# Substitutions in an antibody Fv against ribosome-binding factor A

This site on bacterial ribosome-binding factor A posed a mixed chemical problem: exposed hydrophobic side chains lay among charged ones, so a binder had to cover the former without burying the latter unpaired. All structures and binding outcomes here were computed, not measured.

Target: MPSLRLQRVRELLKREIGEVIRREIPVGESGLITVNEVGVSSDLHSATVFIGILGTDQQKKKGFAQLNHHRKRIQGLVGQAVILKYTPTLRFVLDESIAEGNKVLQIIDELEKSGPNNETTPENH

Starting Fv: VH: QVQLVQSGAEVKKPGSSVKVSCKASGGDFEVLILHWVRQAPGQGLEWIGRINAFFDTTNYNQKFKGRATITADKSTSTAYMELSSLRSEDTAVYYCARKYIIVGRVENYWGQGTLVTVSS VL: QIQLTQSPSSLSASVGDRVTITCSASSSVSLLFWYQQKPGKAPKAWIYYADSLESGVPSRFSGSGSGTDYTLTISSLQPEDFATYYCQQSSSIPFTFGGGTKVEIK

Predicted starting complex, target first:
Amino acid sequence: MPSLRLQRVRELLKREIGEVIRREIPVGESGLITVNEVGVSSDLHSATVFIGILGTDQQKKKGFAQLNHHRKRIQGLVGQAVILKYTPTLRFVLDESIAEGNKVLQIIDELEKSGPNNETTPENH
Amino acid sequence: QVQLVQSGAEVKKPGSSVKVSCKASGGDFEVLILHWVRQAPGQGLEWIGRINAFFDTTNYNQKFKGRATITADKSTSTAYMELSSLRSEDTAVYYCARKYIIVGRVENYWGQGTLVTVSS
Amino acid sequence: QIQLTQSPSSLSASVGDRVTITCSASSSVSLLFWYQQKPGKAPKAWIYYADSLESGVPSRFSGSGSGTDYTLTISSLQPEDFATYYCQQSSSIPFTFGGGTKVEIK
């Protein structure tokens, strides 16, 4: 069983990684990216981030490609958001056991309530 | 190149149990996600369940919950599937499969299969 | 539990024919995979994410679809394509397979 310290680190990383991903990779063509679990090595130098992507298979492909493309930027932003002795190196794994239906609906509801840009049409790109 | 090697064929009596092993070699052992699927003779494929050995978490097809137990030993990169209270309709080839997507690659590899025959 | 209905259950076609196999889900699914299985062998991963070919899969194969309706197409059937093809959804537990489509060369 992980120590209380490791469990606290996992929960912190899960929340912060999720928030950074939500800001950096908007819902849309990339689908809704969720952080389902975070595993941290015992030395705290690496973290395996188990990802769910809600959407069509095309949106899942785009979402995972965006995660891969922006990995270093996401890594840096997570390092700024958490106060740890050093930030673990992140590795993203898409797990087929994507979030249960109730969890998915709950995440969507939370994003709709807390989203700073609740726009139905993008202005430009 | 990932290889999944399963234990050998078994003949079992009704009411007994069987435990099939699946050893993974070659590839990234840091993440071990394995599925179990069976195929009765001349029939289609049926998902039994999966394990994420990193978290020691399992998900089962409800049809097998209570009879199927999936475990893993991360130190040997080996997963196990035990099916109890065997019946003749449990006669099938049992497959393990490594199936997940990691950055830069897709992992979808199957073991050779293990024939389990349940007969009186 | 999401049911996947494959159509047809079997077909017989000549070398060079265009073959289309459908997979219809009882409700919307994602992480749609296709497998090829030859007699006496384990299934082989063939198509992932509905339309992406696994390494080594010939370009005559293609996949398409989203939501409830998916297809696998072989543009010009070859003798080595003689196999049973299965679709699988991996978005809702329990994960389920279609009943299979057996492709026979006439």

Numbering is sequential along each chain, not by an antibody scheme. Each variant was made from the template, meaning the best design at that point.

## Light-chain leucine 31 to tyrosine and serine 90 to arginine

As a result of these substitutions, much predicted affinity was lost. Light-chain Leu31 had rested against target Lys60 and Glu96, its backbone hydrogen-bonded to Asp57, while light-chain Ser90 grazed target Glu96. The variant had no reliable pose, so crowding by the larger side chains was only a guess.

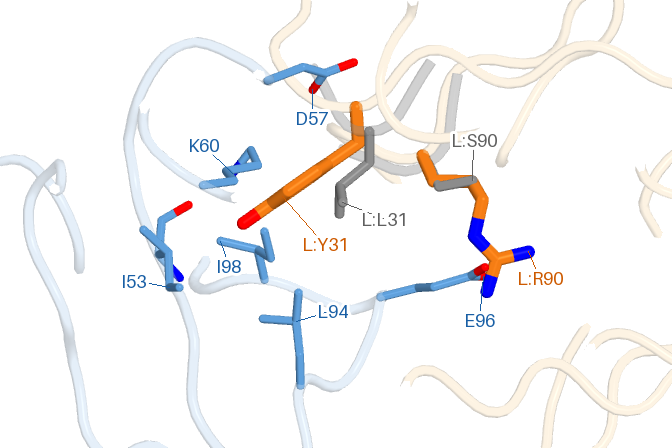
Light-chain Tyr31 and Arg90 overlaid on the template's pose near target Asp57, Lys60 and Glu96, with old side chains gray, new ones orange and target residues blue. Throughout, dashed lines are the polar contacts of just the one model drawn; the discussion ignores those that don't recur across predictions.

## Heavy-chain phenylalanine 54 to methionine

Carrying methionine here, the Fv was predicted to bind better than the template, and the substitution was kept. Both side chains lay against target Gly39 and Phe50. Flexible methionine may have fitted the surface over the glycine more easily, but the unchanged partners did not explain the gain.

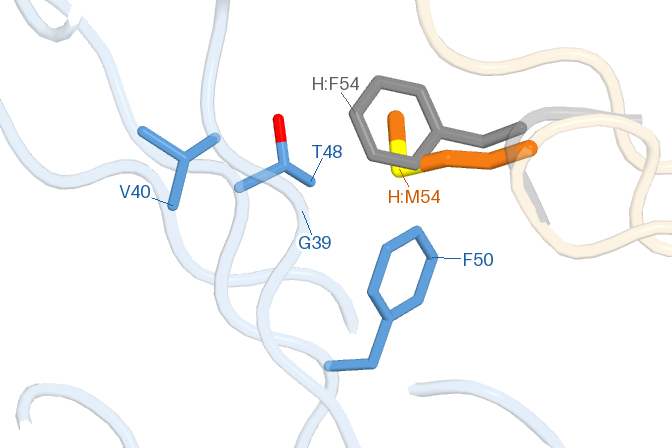
Heavy-chain phenylalanine 54 to methionine, beside target Gly39 and Phe50.

## Heavy-chain arginine 50 to glutamine and asparagine 52 to aspartate

This pair fell far short of the template in predicted binding. Heavy-chain Arg50 had formed a salt bridge with target Asp95 and a hydrogen bond with Ser97; heavy-chain Asn52 had brushed target Phe50 and Asp95. No dependable pose emerged. Removing a positive charge and adding a negative one near Asp95 plausibly caused repulsion, though neither substitution was isolated.

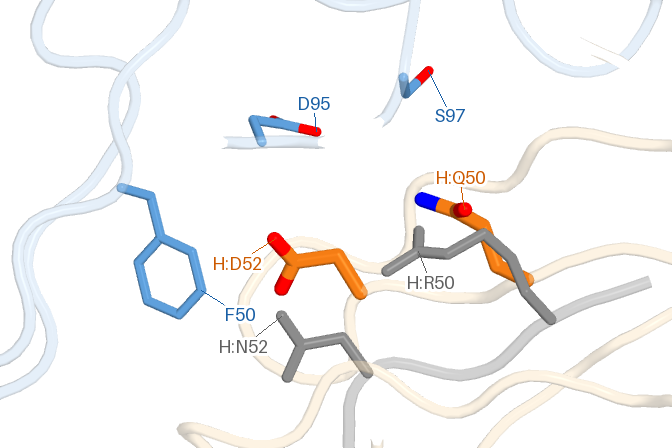
Heavy-chain Gln50 and Asp52 substitutions, with target Phe50, Asp95 and Ser97.

## Light-chain tyrosine 49 to lysine and serine 52 to tyrosine

The double substitution severely compromised computed affinity. Light-chain Tyr49 had covered target Asp57, Lys61 and Leu94, and light-chain Ser52 had hydrogen-bonded to target Lys61. In a different pose, the new lysine paired with target Glu96 and the new tyrosine bonded to target Asp57, apparently a poor exchange for the original arrangement.

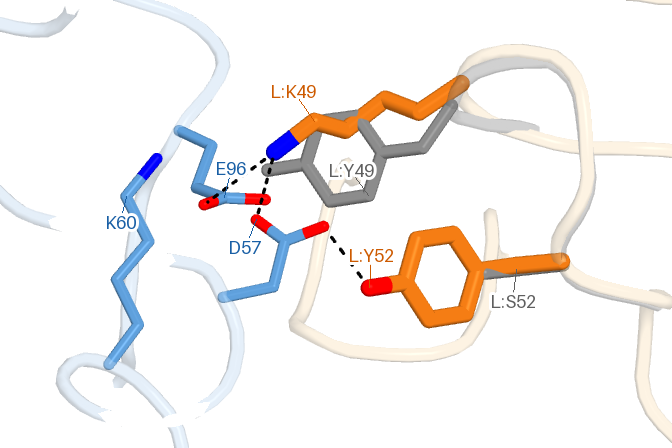
Light-chain Lys49 and Tyr52 near target Asp57, Lys60 and Glu96, with the old binder overlaid on the new pose.

## Heavy-chain isoleucine 33 to tryptophan and light-chain serine 92 to tyrosine

Introduced together, these aromatics gave a lower predicted affinity. Both original residues had made only glancing contact. The tryptophan now met target Phe50, and the tyrosine target Ile98 and His125. However, the pose shifted, separating heavy-chain Met54 from target Phe50 and light-chain Leu31 from target Asp57 and Lys60. The added bulk seemingly displaced existing contacts.

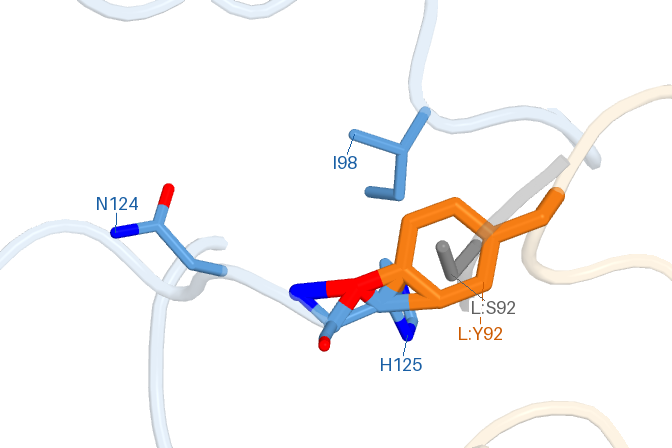
Light-chain serine 92 to tyrosine, with target Ile98 and His125.

## Light-chain serine 52 to tryptophan

When tryptophan entered the template here, modelled binding declined. The serine's hydrogen bond to target Lys61 gave way to ring packing against target Phe64. The backbones of light-chain Leu31 and Leu32 also released target Asp57, and new hydrogen bonds elsewhere apparently did not compensate.

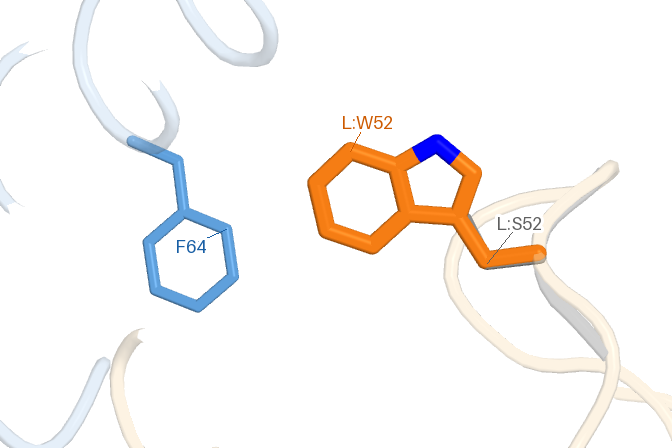
Light-chain serine 52 to tryptophan near target Phe64, with the old binder overlaid on the new pose.

## Light-chain serine 90 to tyrosine

With this substitution, predicted affinity dropped. In the current template, light-chain Ser90 hydrogen-bonded to target Glu96. Tyrosine found no stable partner, and light-chain Leu32 lost its backbone bond to target Asp57. Both side chains carry a hydroxyl, but the ring probably held it too far out.

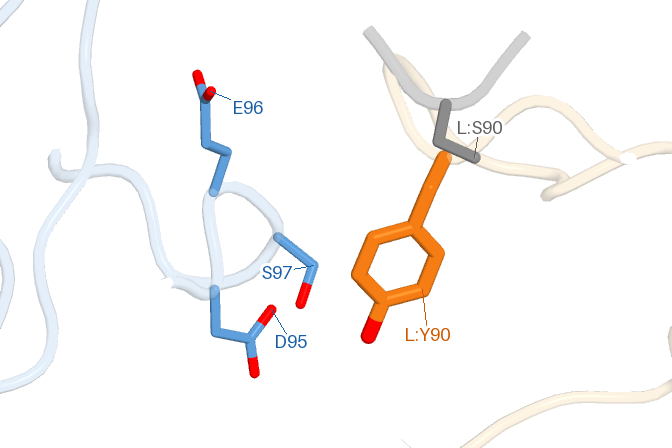
Light-chain serine 90 to tyrosine, near target Asp95, Glu96 and Ser97.

## Heavy-chain phenylalanine 55 to arginine

Carrying arginine here, the Fv was expected to bind worse than the template. The phenylalanine had covered target Glu37, Val38, Gly39 and Phe50. Arginine instead paired with target Asp95 in a shifted pose, while heavy-chain Arg50 lost that partner. Hydrophobic packing thus seemed to have been spent merely to move a salt bridge.

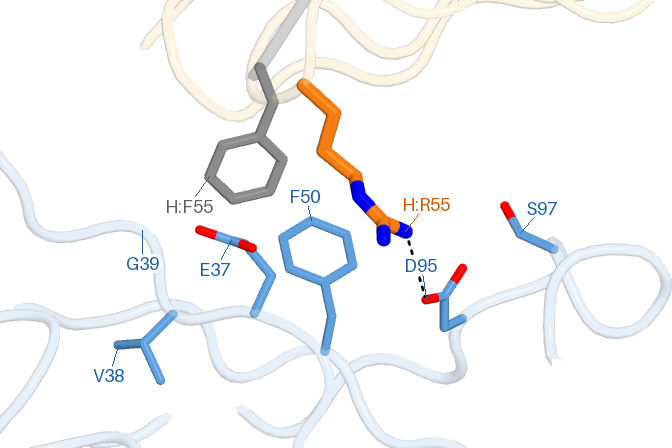
Heavy-chain phenylalanine 55 to arginine, with target Glu37, Phe50 and Asp95.

## Heavy-chain tyrosine 100 to phenylalanine

This variant roughly matched the template in predicted binding and was not kept. Either ring sat against target Val93, suggesting that the hydroxyl contributed little. An added contact between heavy-chain Val103 and target Arg91 brought no evident benefit.

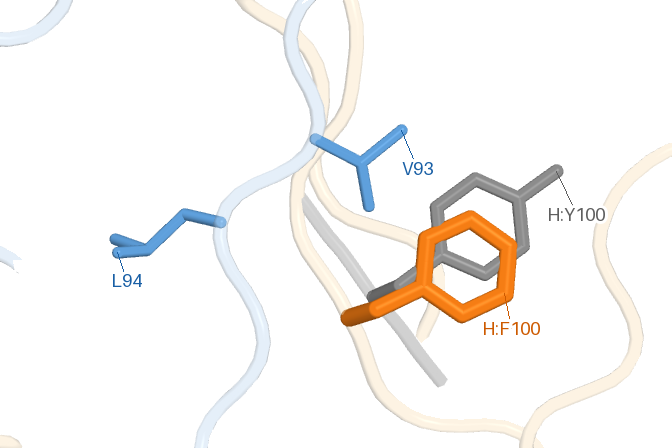
Heavy-chain tyrosine 100 to phenylalanine, beside target Val93 and Leu94.

## Light-chain tyrosine 49 to glutamate

The glutamate substitution spared computed affinity, though tyrosine stayed in the template. The ring's contacts with target Asp57, Lys61 and Leu94 vanished, as did polar bonds from heavy-chain Arg50 and light-chain Leu31. Heavy-chain Met54 and Val103 gained packing against target Thr48 and Leu67, respectively, which may have offset the losses.

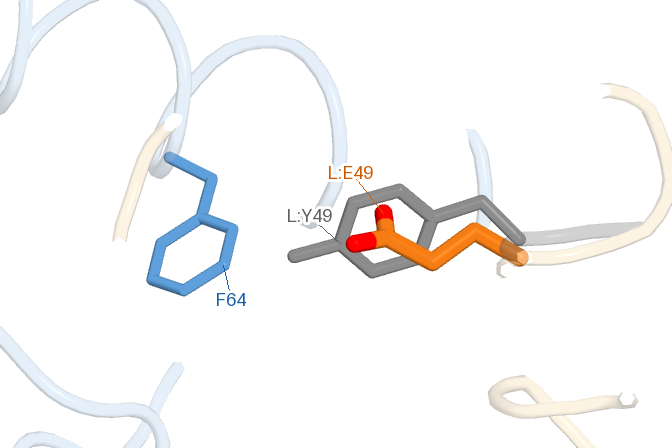
Light-chain tyrosine 49 to glutamate and target Phe64, with the old binder overlaid on the new pose.

## Heavy-chain valine 103 to serine

Introduced into CDR-H3, serine improved predicted affinity and was carried forward. In this comparison, both residues only skimmed target Phe64, Asn68 and Phe92, so contacts did not account for the result. A small polar side chain may have been easier to accommodate where valine buried little surface.

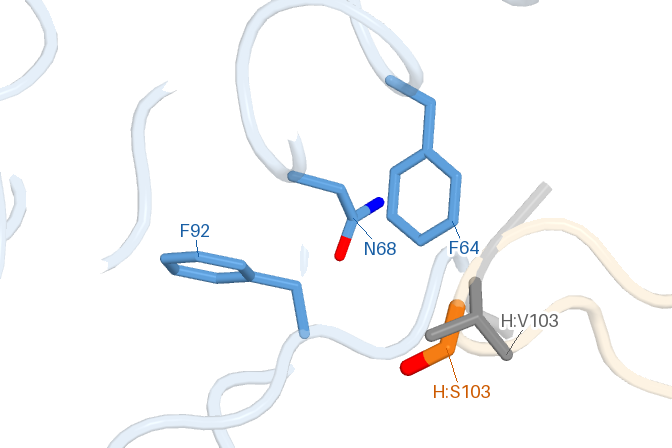
Heavy-chain valine 103 to serine, near target Phe64, Asn68 and Phe92.

## Light-chain serine 30 to asparagine

When asparagine replaced this serine, modelled binding declined. Both touched target Lys60, but the hydrogen bond moved from that lysine to the backbone of target Gly55. The charged partner may have been more valuable, although packing around target Asp57 also changed.

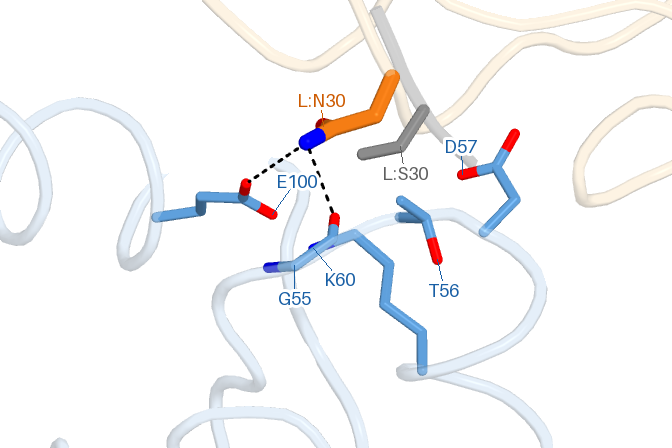
Light-chain serine 30 to asparagine, with target Gly55, Asp57 and Lys60.

## Heavy-chain phenylalanine 55 to leucine and isoleucine 102 to glutamate

As a result of this pair, predicted affinity was gained, and both joined the template. Leucine retained target Glu37 and Phe50 while giving up Val38 and Gly39. The isoleucine had leaned on target Arg91 and Val93; glutamate kept the Val93 contact and formed a salt bridge with Arg91. That pairing plausibly helped, even as heavy-chain Arg50 lost its bridge to target Asp95, but neither substitution was tested alone.

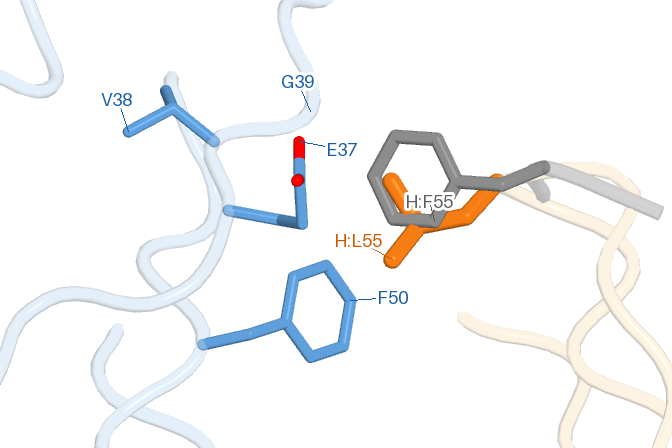
Heavy-chain phenylalanine 55 to leucine, with target Glu37, Val38, Gly39 and Phe50.

## Heavy-chain leucine 55 to methionine

Carrying methionine here, the Fv was predicted to bind like the template, so leucine stayed. The longer side chain reached target Arg10, Val38 and Gly39 as well as Glu37 and Phe50, while heavy-chain Ser103 slipped off target Phe64. Touching more residues brought no net advantage.

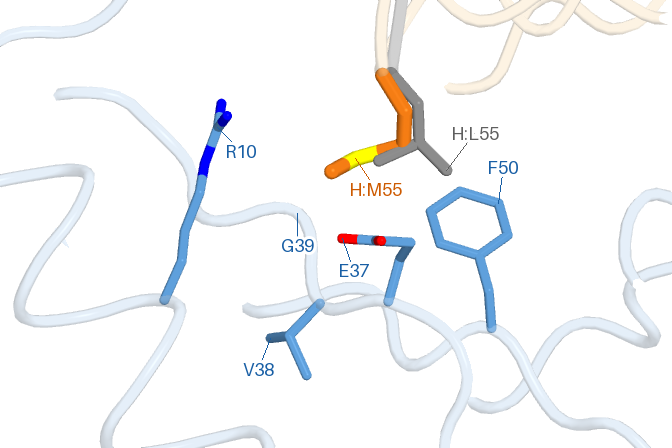
Heavy-chain leucine 55 to methionine, with target Arg10, Glu37 and Phe50.

## Heavy-chain leucine 55 to arginine

The arginine variant underperformed the template in computed binding. It kept the leucine's contacts with target Glu37 and Phe50 and added a salt bridge to Asp95, while light-chain Tyr49 left target Asp57. Arginine had now fallen short here on two templates, perhaps because stripping water from its charge cost more than the bridge returned.

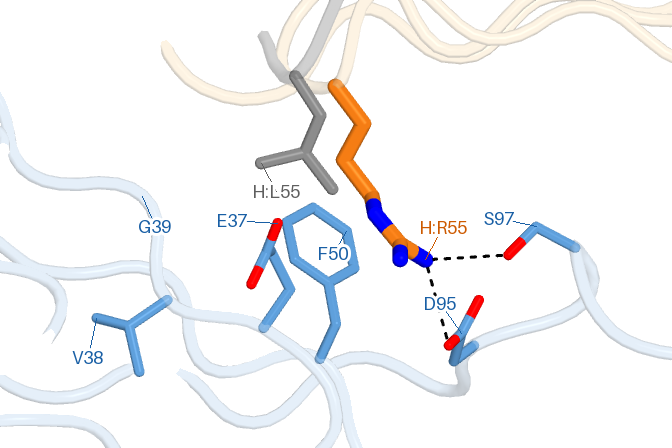
Heavy-chain leucine 55 to arginine, with target Glu37, Phe50 and Asp95.

## Heavy-chain arginine 50 to threonine

The threonine substitution left predicted affinity about level and was not adopted. By now heavy-chain Arg50 only grazed target Glu96 and Ser97, so it had no salt bridge to lose. Threonine sat against Ser97, which apparently served as well.

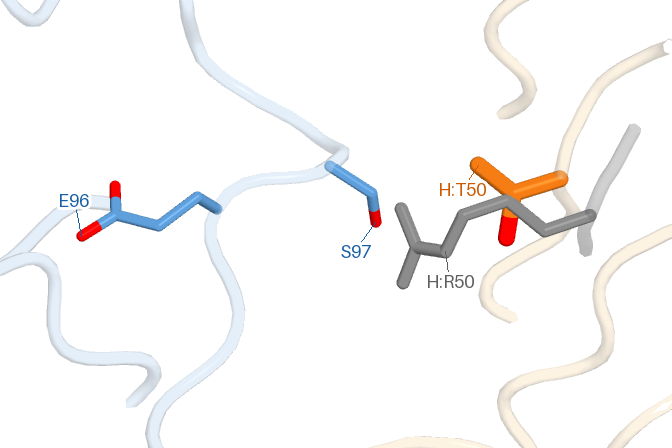
Heavy-chain arginine 50 to threonine, beside target Glu96 and Ser97.

## Heavy-chain methionine 54 to phenylalanine

Restored at this position, phenylalanine conserved the modelled affinity, and the template kept methionine. Both covered target Gly39, Thr48 and Phe50. Methionine's earlier advantage may have depended on its surroundings, such as the phenylalanine then at heavy-chain position 55.

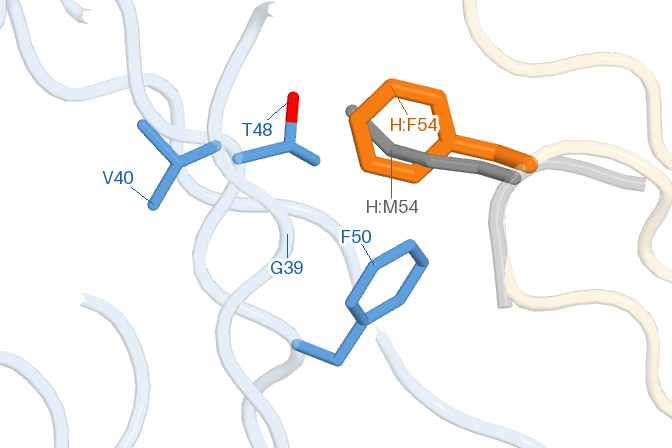
Heavy-chain methionine 54 to phenylalanine, with target Gly39, Thr48 and Phe50.

## The resulting Fv and what the target wants

The best design carried heavy-chain Met54, Leu55, Glu102 and Ser103 with an unchanged light chain, and was predicted to bind far better than the start, with a confidently modelled interface.

Final Fv: VH: QVQLVQSGAEVKKPGSSVKVSCKASGGDFEVLILHWVRQAPGQGLEWIGRINAMLDTTNYNQKFKGRATITADKSTSTAYMELSSLRSEDTAVYYCARKYIESGRVENYWGQGTLVTVSS VL: QIQLTQSPSSLSASVGDRVTITCSASSSVSLLFWYQQKPGKAPKAWIYYADSLESGVPSRFSGSGSGTDYTLTISSLQPEDFATYYCQQSSSIPFTFGGGTKVEIK

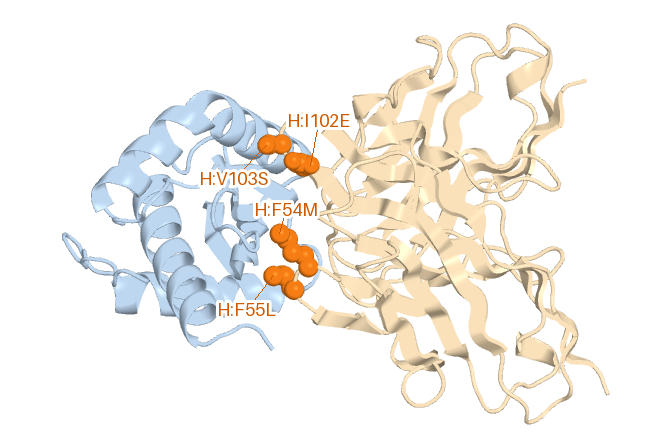
The final complex, with the target pale blue, the binder pale orange and side chains that differ from the start as orange spheres.

The predictions favored hydrophobic side chains at heavy-chain positions 54 and 55, over the patch around target Phe50. Methionine or phenylalanine ultimately suited the first, and leucine or methionine the second. In CDR-H3, heavy-chain Ile101 and Ser103 made backbone hydrogen bonds to target Leu94 and Phe92. That loop did best with an aromatic ring at 100 against target Val93, serine at 103, and glutamate at 102 facing target Arg91, though the glutamate was only assessed alongside heavy-chain Leu55.

On the light chain, the predictions favored keeping small, polar serines at 30, 52 and 90, near target Lys60, Lys61 and Glu96, respectively. The best design also held target Asp57 through the backbones of light-chain Leu31 and Leu32. The computed results argued against aromatics in place of light-chain serines, arginine at heavy-chain 55, and the combined heavy-chain Gln50 and Asp52 beside target Asp95.